The target is large ribosomal subunit protein uL11, from Amniota.

Target sequence: MPPKFDPTEVKVVKHSGSVSFDEIVNIARQMRHRSLARELSGTIKEILGTAQSVGCSIDGRHPHDIIDDINSGAIECPAS

Starting minibinder: DDDDEDDDELIEEVKKLLKKVAKKFPKMSKNIKYLLKEIDDNAGSSSEKALKRYRALKLILKKLLKQ

Structure prediction before any mutation:
Amino acid sequence: MPPKFDPTEVKVVKHSGSVSFDEIVNIARQMRHRSLARELSGTIKEILGTAQSVGCSIDGRHPHDIIDDINSGAIECPAS
Amino acid sequence: DDDDEDDDELIEEVKKLLKKVAKKFPKMSKNIKYLLKEIDDNAGSSSEKALKRYRALKLILKKLLKQ
């Protein structure tokens, strides 16, 4: 009987690339350079969704978790 | 080959960057294969929203390659 195959498969180590939240904010600013009237947080969430599609992490967290924190107010996004 | 060649160049650059990232981070290759298929499925009909997403992809992928 193989005793320990389950834990390995459950936590298959995905050593994905990681981007910092500051870098995500920086990308959001580049994409919204001409549109200061709009919320930067919306752009940040779009970029986090794109990062999720790629499969990278944000500061070691899943991008979906960061989006949830922004939506709940646990993470404050800069206005600009 | 027409006025939308900048869009085609963006898409081609994104695809090249995706392939480079898949080589650098093999664990991401599954997600990247899916993205490449999605891009190919939409190749004849790029909306403004899709182009905005491709621009975000380009910037993210460049950050990943610099690591």
């Amino acid at each position: 009987m193989p005793p320990k195959f389950d834990p390995t498969e459950v936590k298959v180590v995905k050593h994905s690339g990681s981007v910092s939240f500051d870098e995500i904010v920086n990308i959001a600013r580049q994409m919204r350079h001409r549109s200061l009237a709009r919320e930067l947080s919306g752009t940040i969430k779009e970029i986090l969704g794109t990062a999720q599609s790629v499969g990278c992490s944000i500061d070691g967290r899943h991008p979906h978790d960061i989006i949830d924190d922004i939506n709940s107010g646990a993470i404050e996004c800069p206005a600009s | 080959d027409d006025d939308d060649e900048d869009d085609d160049e963006l898409i081609e650059e994104v695809k090249k960057l995706l392939k480079k990232v898949a080589k650098k981070f093999p664990k991401m290759s599954k997600n990247i294969k899916y993205l490449l298929k999605e891009i190919d499925d939409n190749a004849g009909s790029s909306s403004e929203k899709a182009l905005k997403r491709y621009r975000a992809l380009k910037l993210i992928l460049k950050k990943l390659l610099k690591q």

Every structure and mutational effect described here is a computed prediction, not a measurement.

Q: If F25M+I32V+A56I were adopted, would it be worth keeping for predicted binding?

A: Not especially; predicted binding barely changes, and the starting design remains the incumbent, the best so far. In the binder's third helix, Ile56 keeps alanine's contacts with target Met31 and Thr50 and adds Glu46 and Ile47. Binder Met25, however, only grazes the target loop where phenylalanine lay against Ser16 and Gly17. Gain and loss may cancel.

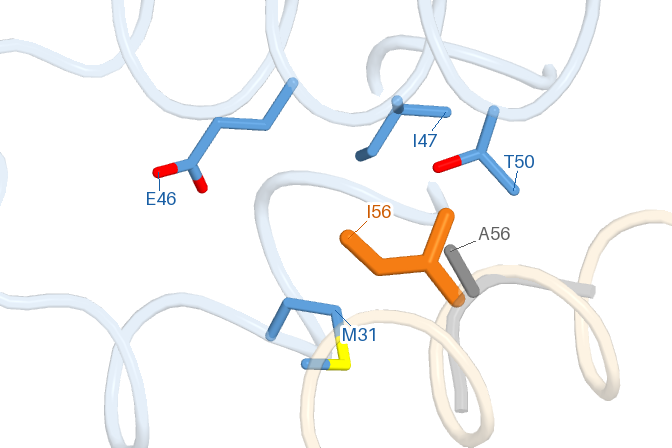
A56I is shown with the old side chain gray, the new one orange, and target Met31, Glu46, Ile47 and Thr50 blue. These views use one predicted model apiece and draw its polar contacts as dashes; the text goes by what most predictions agree on, which may be fewer bonds.

Q: Does I60A+L64P hurt predicted binding?

A: Yes, severely, and the incumbent stays. In its third helix, Ile60 rests against target Ile47, Thr50 and Ala51, and Leu64 against target Gly17, Val19 and Cys56. The variant cannot be placed reliably. Plausibly, alanine gives up hydrophobic contact while proline disrupts the helix.

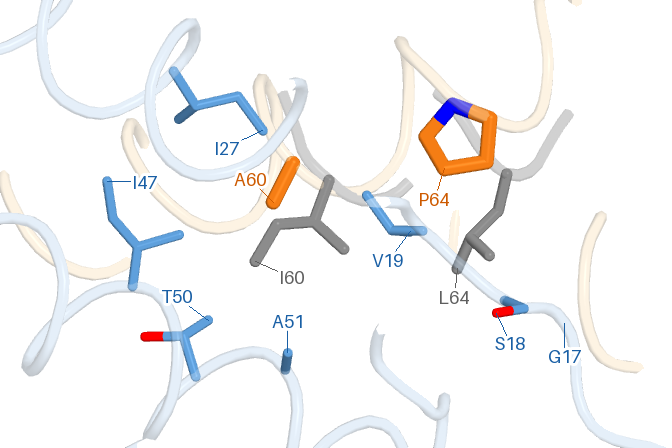
I60A+L64P is overlaid on the incumbent's pose near target Gly17, Val19, Ile47 and Thr50.

Q: How does D3E+S46I+L57A change predicted affinity?

A: It probably leaves it unchanged, so nothing carries forward. Binder positions 3 and 46 make no lasting target contact either way. Binder Leu57 leans on target Thr50, whereas alanine merely brushes Thr50 and Val54, suggesting that bulk here is dispensable.

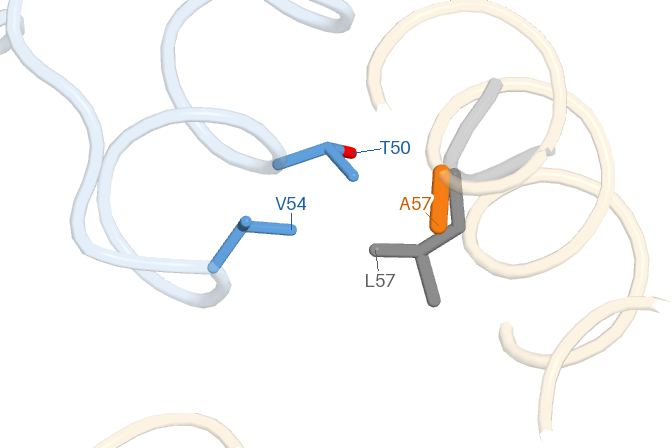
L57A appears beside target Thr50 and Val54.

Q: Would L59F+I60V+L64F be worth keeping?

A: No, predicted binding falls steeply. Both new phenylalanines retain the leucines' target partners, but the shorter binder Val60 only skims target Ile27, Ile47 and Ala51. An underfilled hydrophobic patch is one plausible cause, though the larger rings could also fit poorly.

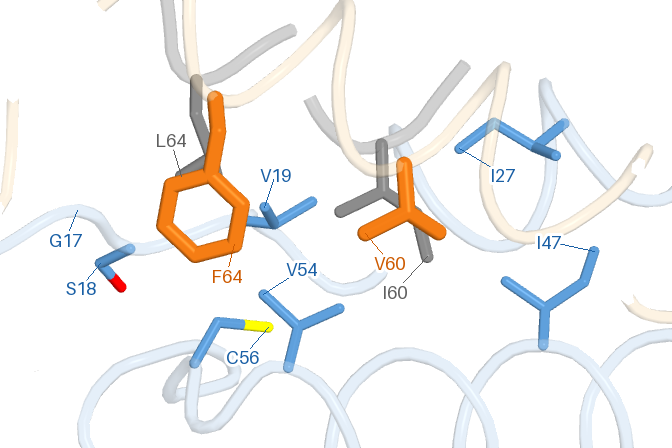
I60V+L64F is shown with target Val19, Ile27, Ile47 and Cys56.

Q: Does A50K+K52V+L59R hurt modelled binding?

A: No, it is essentially unchanged, and the incumbent stays. Binder Val52 loses lysine's salt bridge to target Glu46. Binder Arg59 still meets target Ile27 and Met31 and adds a hydrogen bond to Gln30, while binder Asp3 gains a salt bridge to target Arg34. Binder position 50 stays out of contact. The original bridge seems dispensable, or at least replaceable.

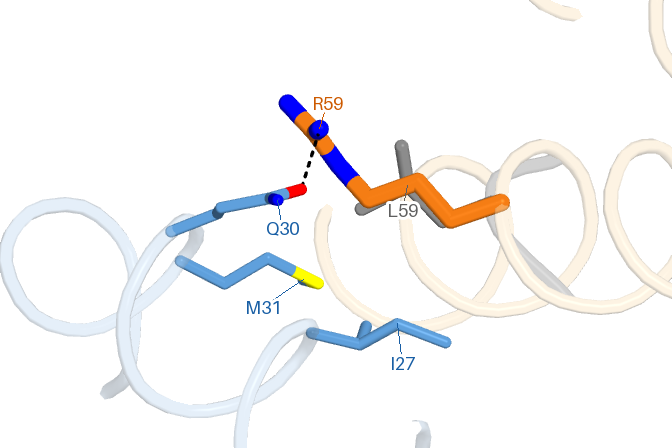
L59R appears with target Ile27, Gln30 and Met31.

Q: What does R53N+A56T+L64Y do to predicted affinity?

A: It probably lowers it, and the design is dropped. Binder Asn53 loses arginine's hydrogen bond to target Ser53, and binder Thr56 trades target Met31 for Ile47. Binder Tyr64 keeps leucine's partners and adds hydrogen bonds to the target backbone at Gly17 and Ser57. Added bonds thus guarantee nothing, and no single mutation can be blamed.

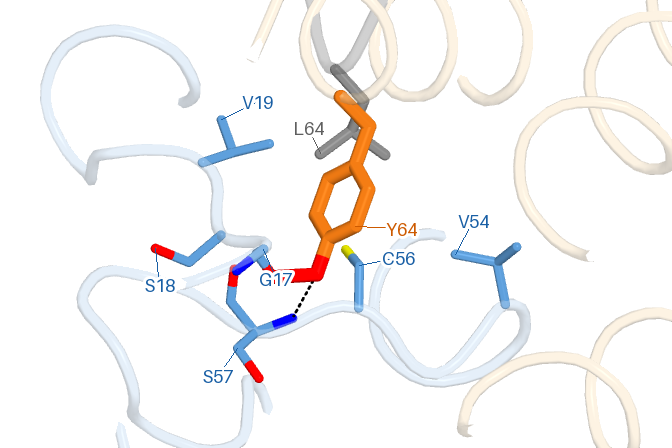
L64Y is shown with target Gly17, Ser18, Val19, Cys56 and Ser57.

Q: If K52E+L61Y were adopted, would it be worth keeping?

A: No, predicted binding declines sharply. Binder Glu52 forms a hydrogen bond with target Ser35 but puts a negative charge beside target Glu46, formerly lysine's partner. Since valine is tolerated here, repulsion is a likelier explanation than the missing bridge. Binder Tyr61 touches target Val54 as leucine did, though its bulk may also contribute.

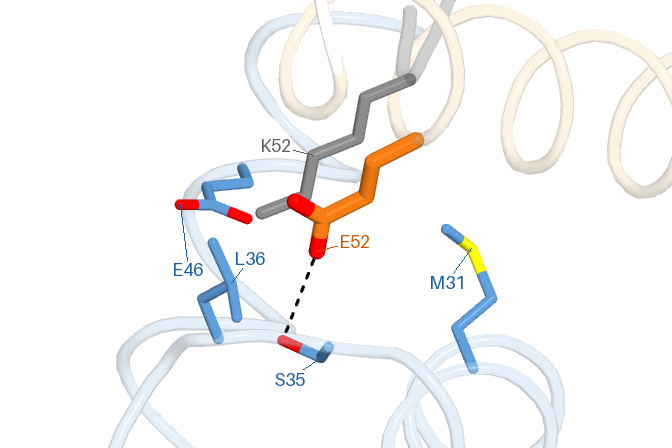
K52E appears near target Met31, Ser35 and Glu46.

Q: Does K27Q+K52Y hurt predicted binding?

A: No, it stays about level, and the incumbent remains. Binder Gln27, like lysine, lies against target His15. Binder Tyr52 replaces the salt bridge to target Glu46 with a hydrogen bond and spreads across target Met31, Arg34 and Ser35, apparently a fair exchange.

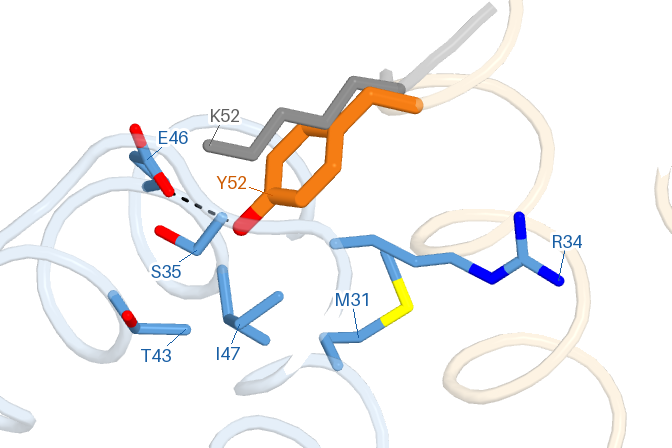
K52Y is shown with target Met31, Arg34, Ser35 and Glu46.

Q: How does M28I+L61A+K66A change expected affinity?

A: Probably very little, so the incumbent holds. In the binder's second helix, Ile28 keeps target Ser16 and Gly55 but loses methionine's reach to Val54 and Cys56. Binder Ala61 also lets go of target Val54, and binder position 66 has no stable contact before or after. The lost contacts appear expendable.

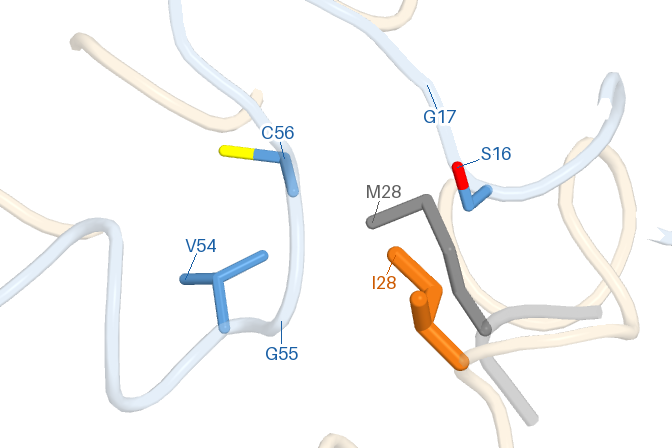
M28I appears among target Ser16, Val54, Gly55 and Cys56.

Q: Would D1S+K52R+R53K be worth keeping?

A: Yes, predicted binding improves, and this design becomes the incumbent. Binder Arg52 preserves the salt bridge to target Glu46 and the contact with Met31, and also reaches Ser35. Binder Lys53 loses the hydrogen bond to target Ser53, while binder position 1 stays out of contact. Arginine's longer reach at 52 may help, but its contribution is not isolated.

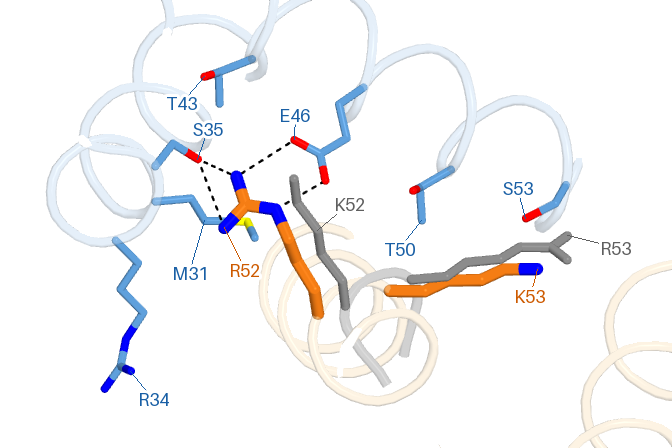
K52R+R53K is shown with target Met31, Ser35, Glu46 and Ser53.

Q: Does M28L+K53R+L59M hurt computed binding?

A: No, it is essentially unchanged, and none of these mutations is kept. Binder Leu28 loses target Val54 and Cys56, binder Arg53 regains its hydrogen bond to target Ser53, and binder Met59 adds target Gln30 to leucine's partners. These effects may be small or may offset one another.

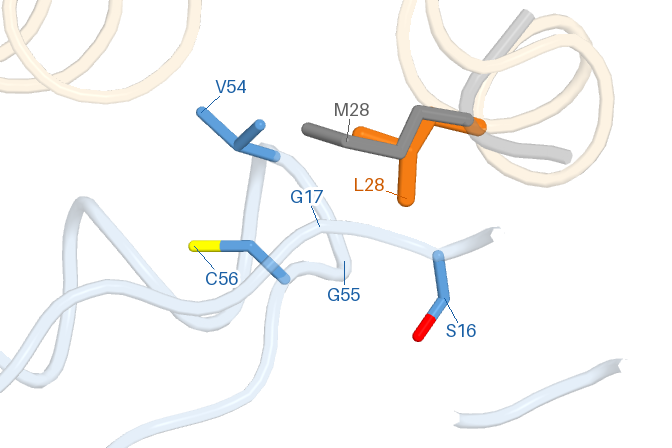
M28L appears among target Ser16, Val54, Gly55 and Cys56.

Q: How does M28S+L57F+L61I change predicted affinity?

A: It probably lowers it, so the incumbent stays. Binder Ser28 forms a hydrogen bond with target Ser16 but abandons Val54, Gly55 and Cys56. Binder Phe57 adds contact with target Ser53, and binder Ile61 loses a faint touch on target Val54. With isoleucine and leucine tolerated, binder position 28 may need hydrophobic bulk, although the accompanying mutations could share the blame.

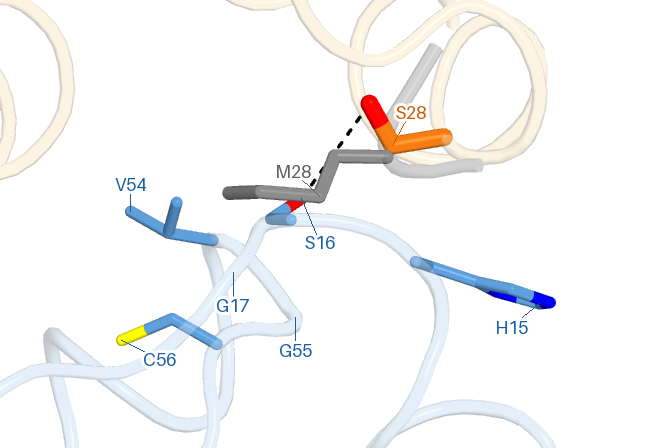
M28S is shown with target Ser16, Val54, Gly55 and Cys56.

Q: If N31Y+L35G+Q67Y were adopted, would it be worth keeping?

A: No, modelled binding declines. The tyrosines forfeit hydrogen bonds to the target backbone, from binder Asn31 to target Ser53 and from binder Gln67 to target Ser18. Binder Gly35 loses leucine's contacts with target Ser53 and Val54 and may loosen the second helix. Any of these could matter.

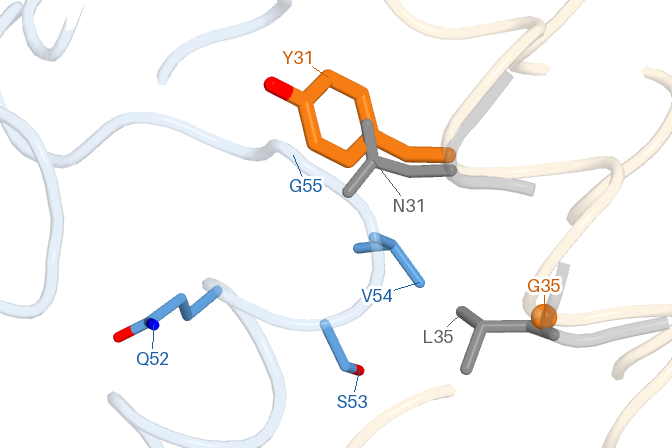
N31Y+L35G appears beside target Gln52, Ser53, Val54 and Gly55.

Q: Does R52S+L59F hurt predicted binding?

A: No, it hardly moves, and the incumbent remains. Binder Ser52 gives up the salt bridge to target Glu46, while binder Phe59 keeps target Ile27 and Met31 and adds Gln30. The bridge again looks optional. Tolerance of Phe59 also suggests that the steep fall with L59F+I60V+L64F arises at binder position 60 or 64.

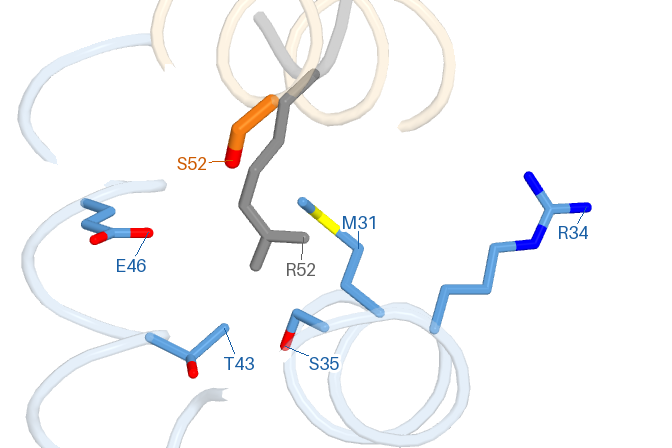
R52S is shown with target Met31, Ser35 and Glu46.

Q: How does F25Y+L57A change predicted affinity?

A: It probably raises it, and both mutations join the incumbent. In the binder's loop, Tyr25 meets target Val13, Ser16 and Gly17, where phenylalanine in the previous incumbent met only Gly17. Binder Ala57 draws back from target Thr50 and Val54. Elsewhere, binder Lys53 gains a hydrogen bond to target Ser53, while binder Asn31 loses its bond to that residue and binder Leu35 loses its contacts. Since an earlier design containing L57A changes little, tyrosine is the likelier contributor, though it is never tested alone.

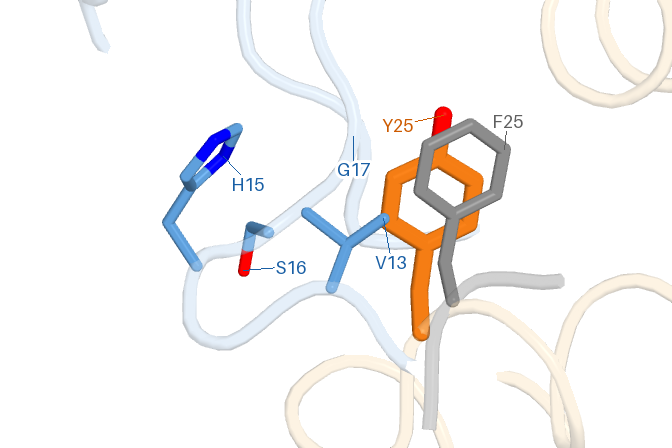
F25Y appears with target Val13, His15, Ser16 and Gly17.

Q: Would K27D+A56K+K63N be worth keeping?

A: No, predicted binding declines, despite new hydrogen bonds from binder Asp27 to the backbone of target His15 and from binder Asn63 to target Glu23. Binder Lys56 reaches beyond target Thr50 to Glu46 and Ile47, while binder Arg52, Lys53 and Ile60 lose contacts. Crowding is possible, but the contacts do not settle the cause.

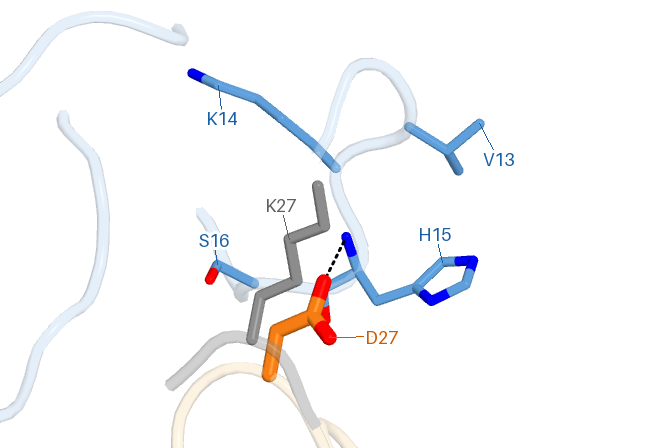
K27D is shown with target Val13, Lys14, His15 and Ser16.

Q: Does K24R+N31H+L64M hurt modelled binding?

A: Yes, it does, and the incumbent stays. Binder Arg24 loses lysine's backbone-to-backbone hydrogen bond with target Val13, and binder His31 loses asparagine's bond to the backbone of target Gln52. Binder Met64 keeps target Gly17 and Cys56 but releases Ser18 and Val19. Each loss could contribute.

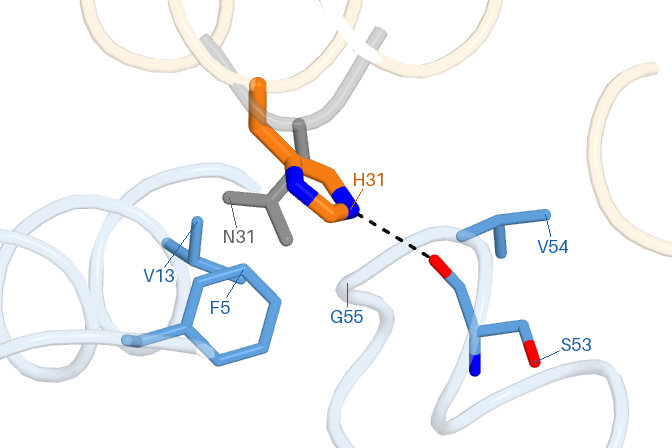
N31H is shown near target Ser53, Val54 and Gly55, with the old binder overlaid on the new pose.

The best design overall carries D1S+F25Y+K52R+R53K+L57A, has a confidently modelled interface, and is predicted to bind better than the start.

Final sequence: SDDDEDDDELIEEVKKLLKKVAKKYPKMSKNIKYLLKEIDDNAGSSSEKALRKYRAAKLILKKLLKQ

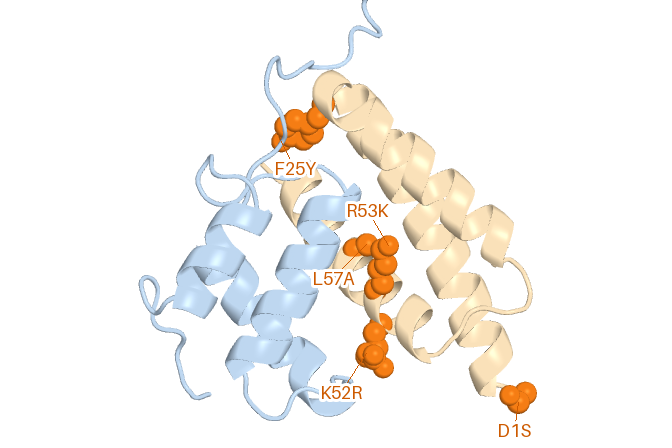
The whole complex shows the target in pale blue, the binder in pale orange, and side chains differing from the start as orange spheres.

What, then, does this target want? The predictions favor a hydrophobic face on the binder's third helix, with Ile60 against target Thr50 and Ala51, and Leu64 against target Gly17, Val19 and Cys56. Every design altering either fares worse, though always alongside other mutations. Along the target loop from Val13 to Gly17, they favor binder Tyr25, a sizeable hydrophobic residue at binder position 28, and the backbone pairing of binder Lys24. Binder Asn31, able to bond to the target backbone, also seems preferable to a ring.

The best design has arginine at binder position 52 and lysine at 53, but 52 also accepts neutral residues, 59 accepts varied large side chains, and 57 can be small. The predictions argue against a negative charge facing target Glu46, shrinking binder Ile60, serine at binder position 28, and proline or glycine within the contacting helices.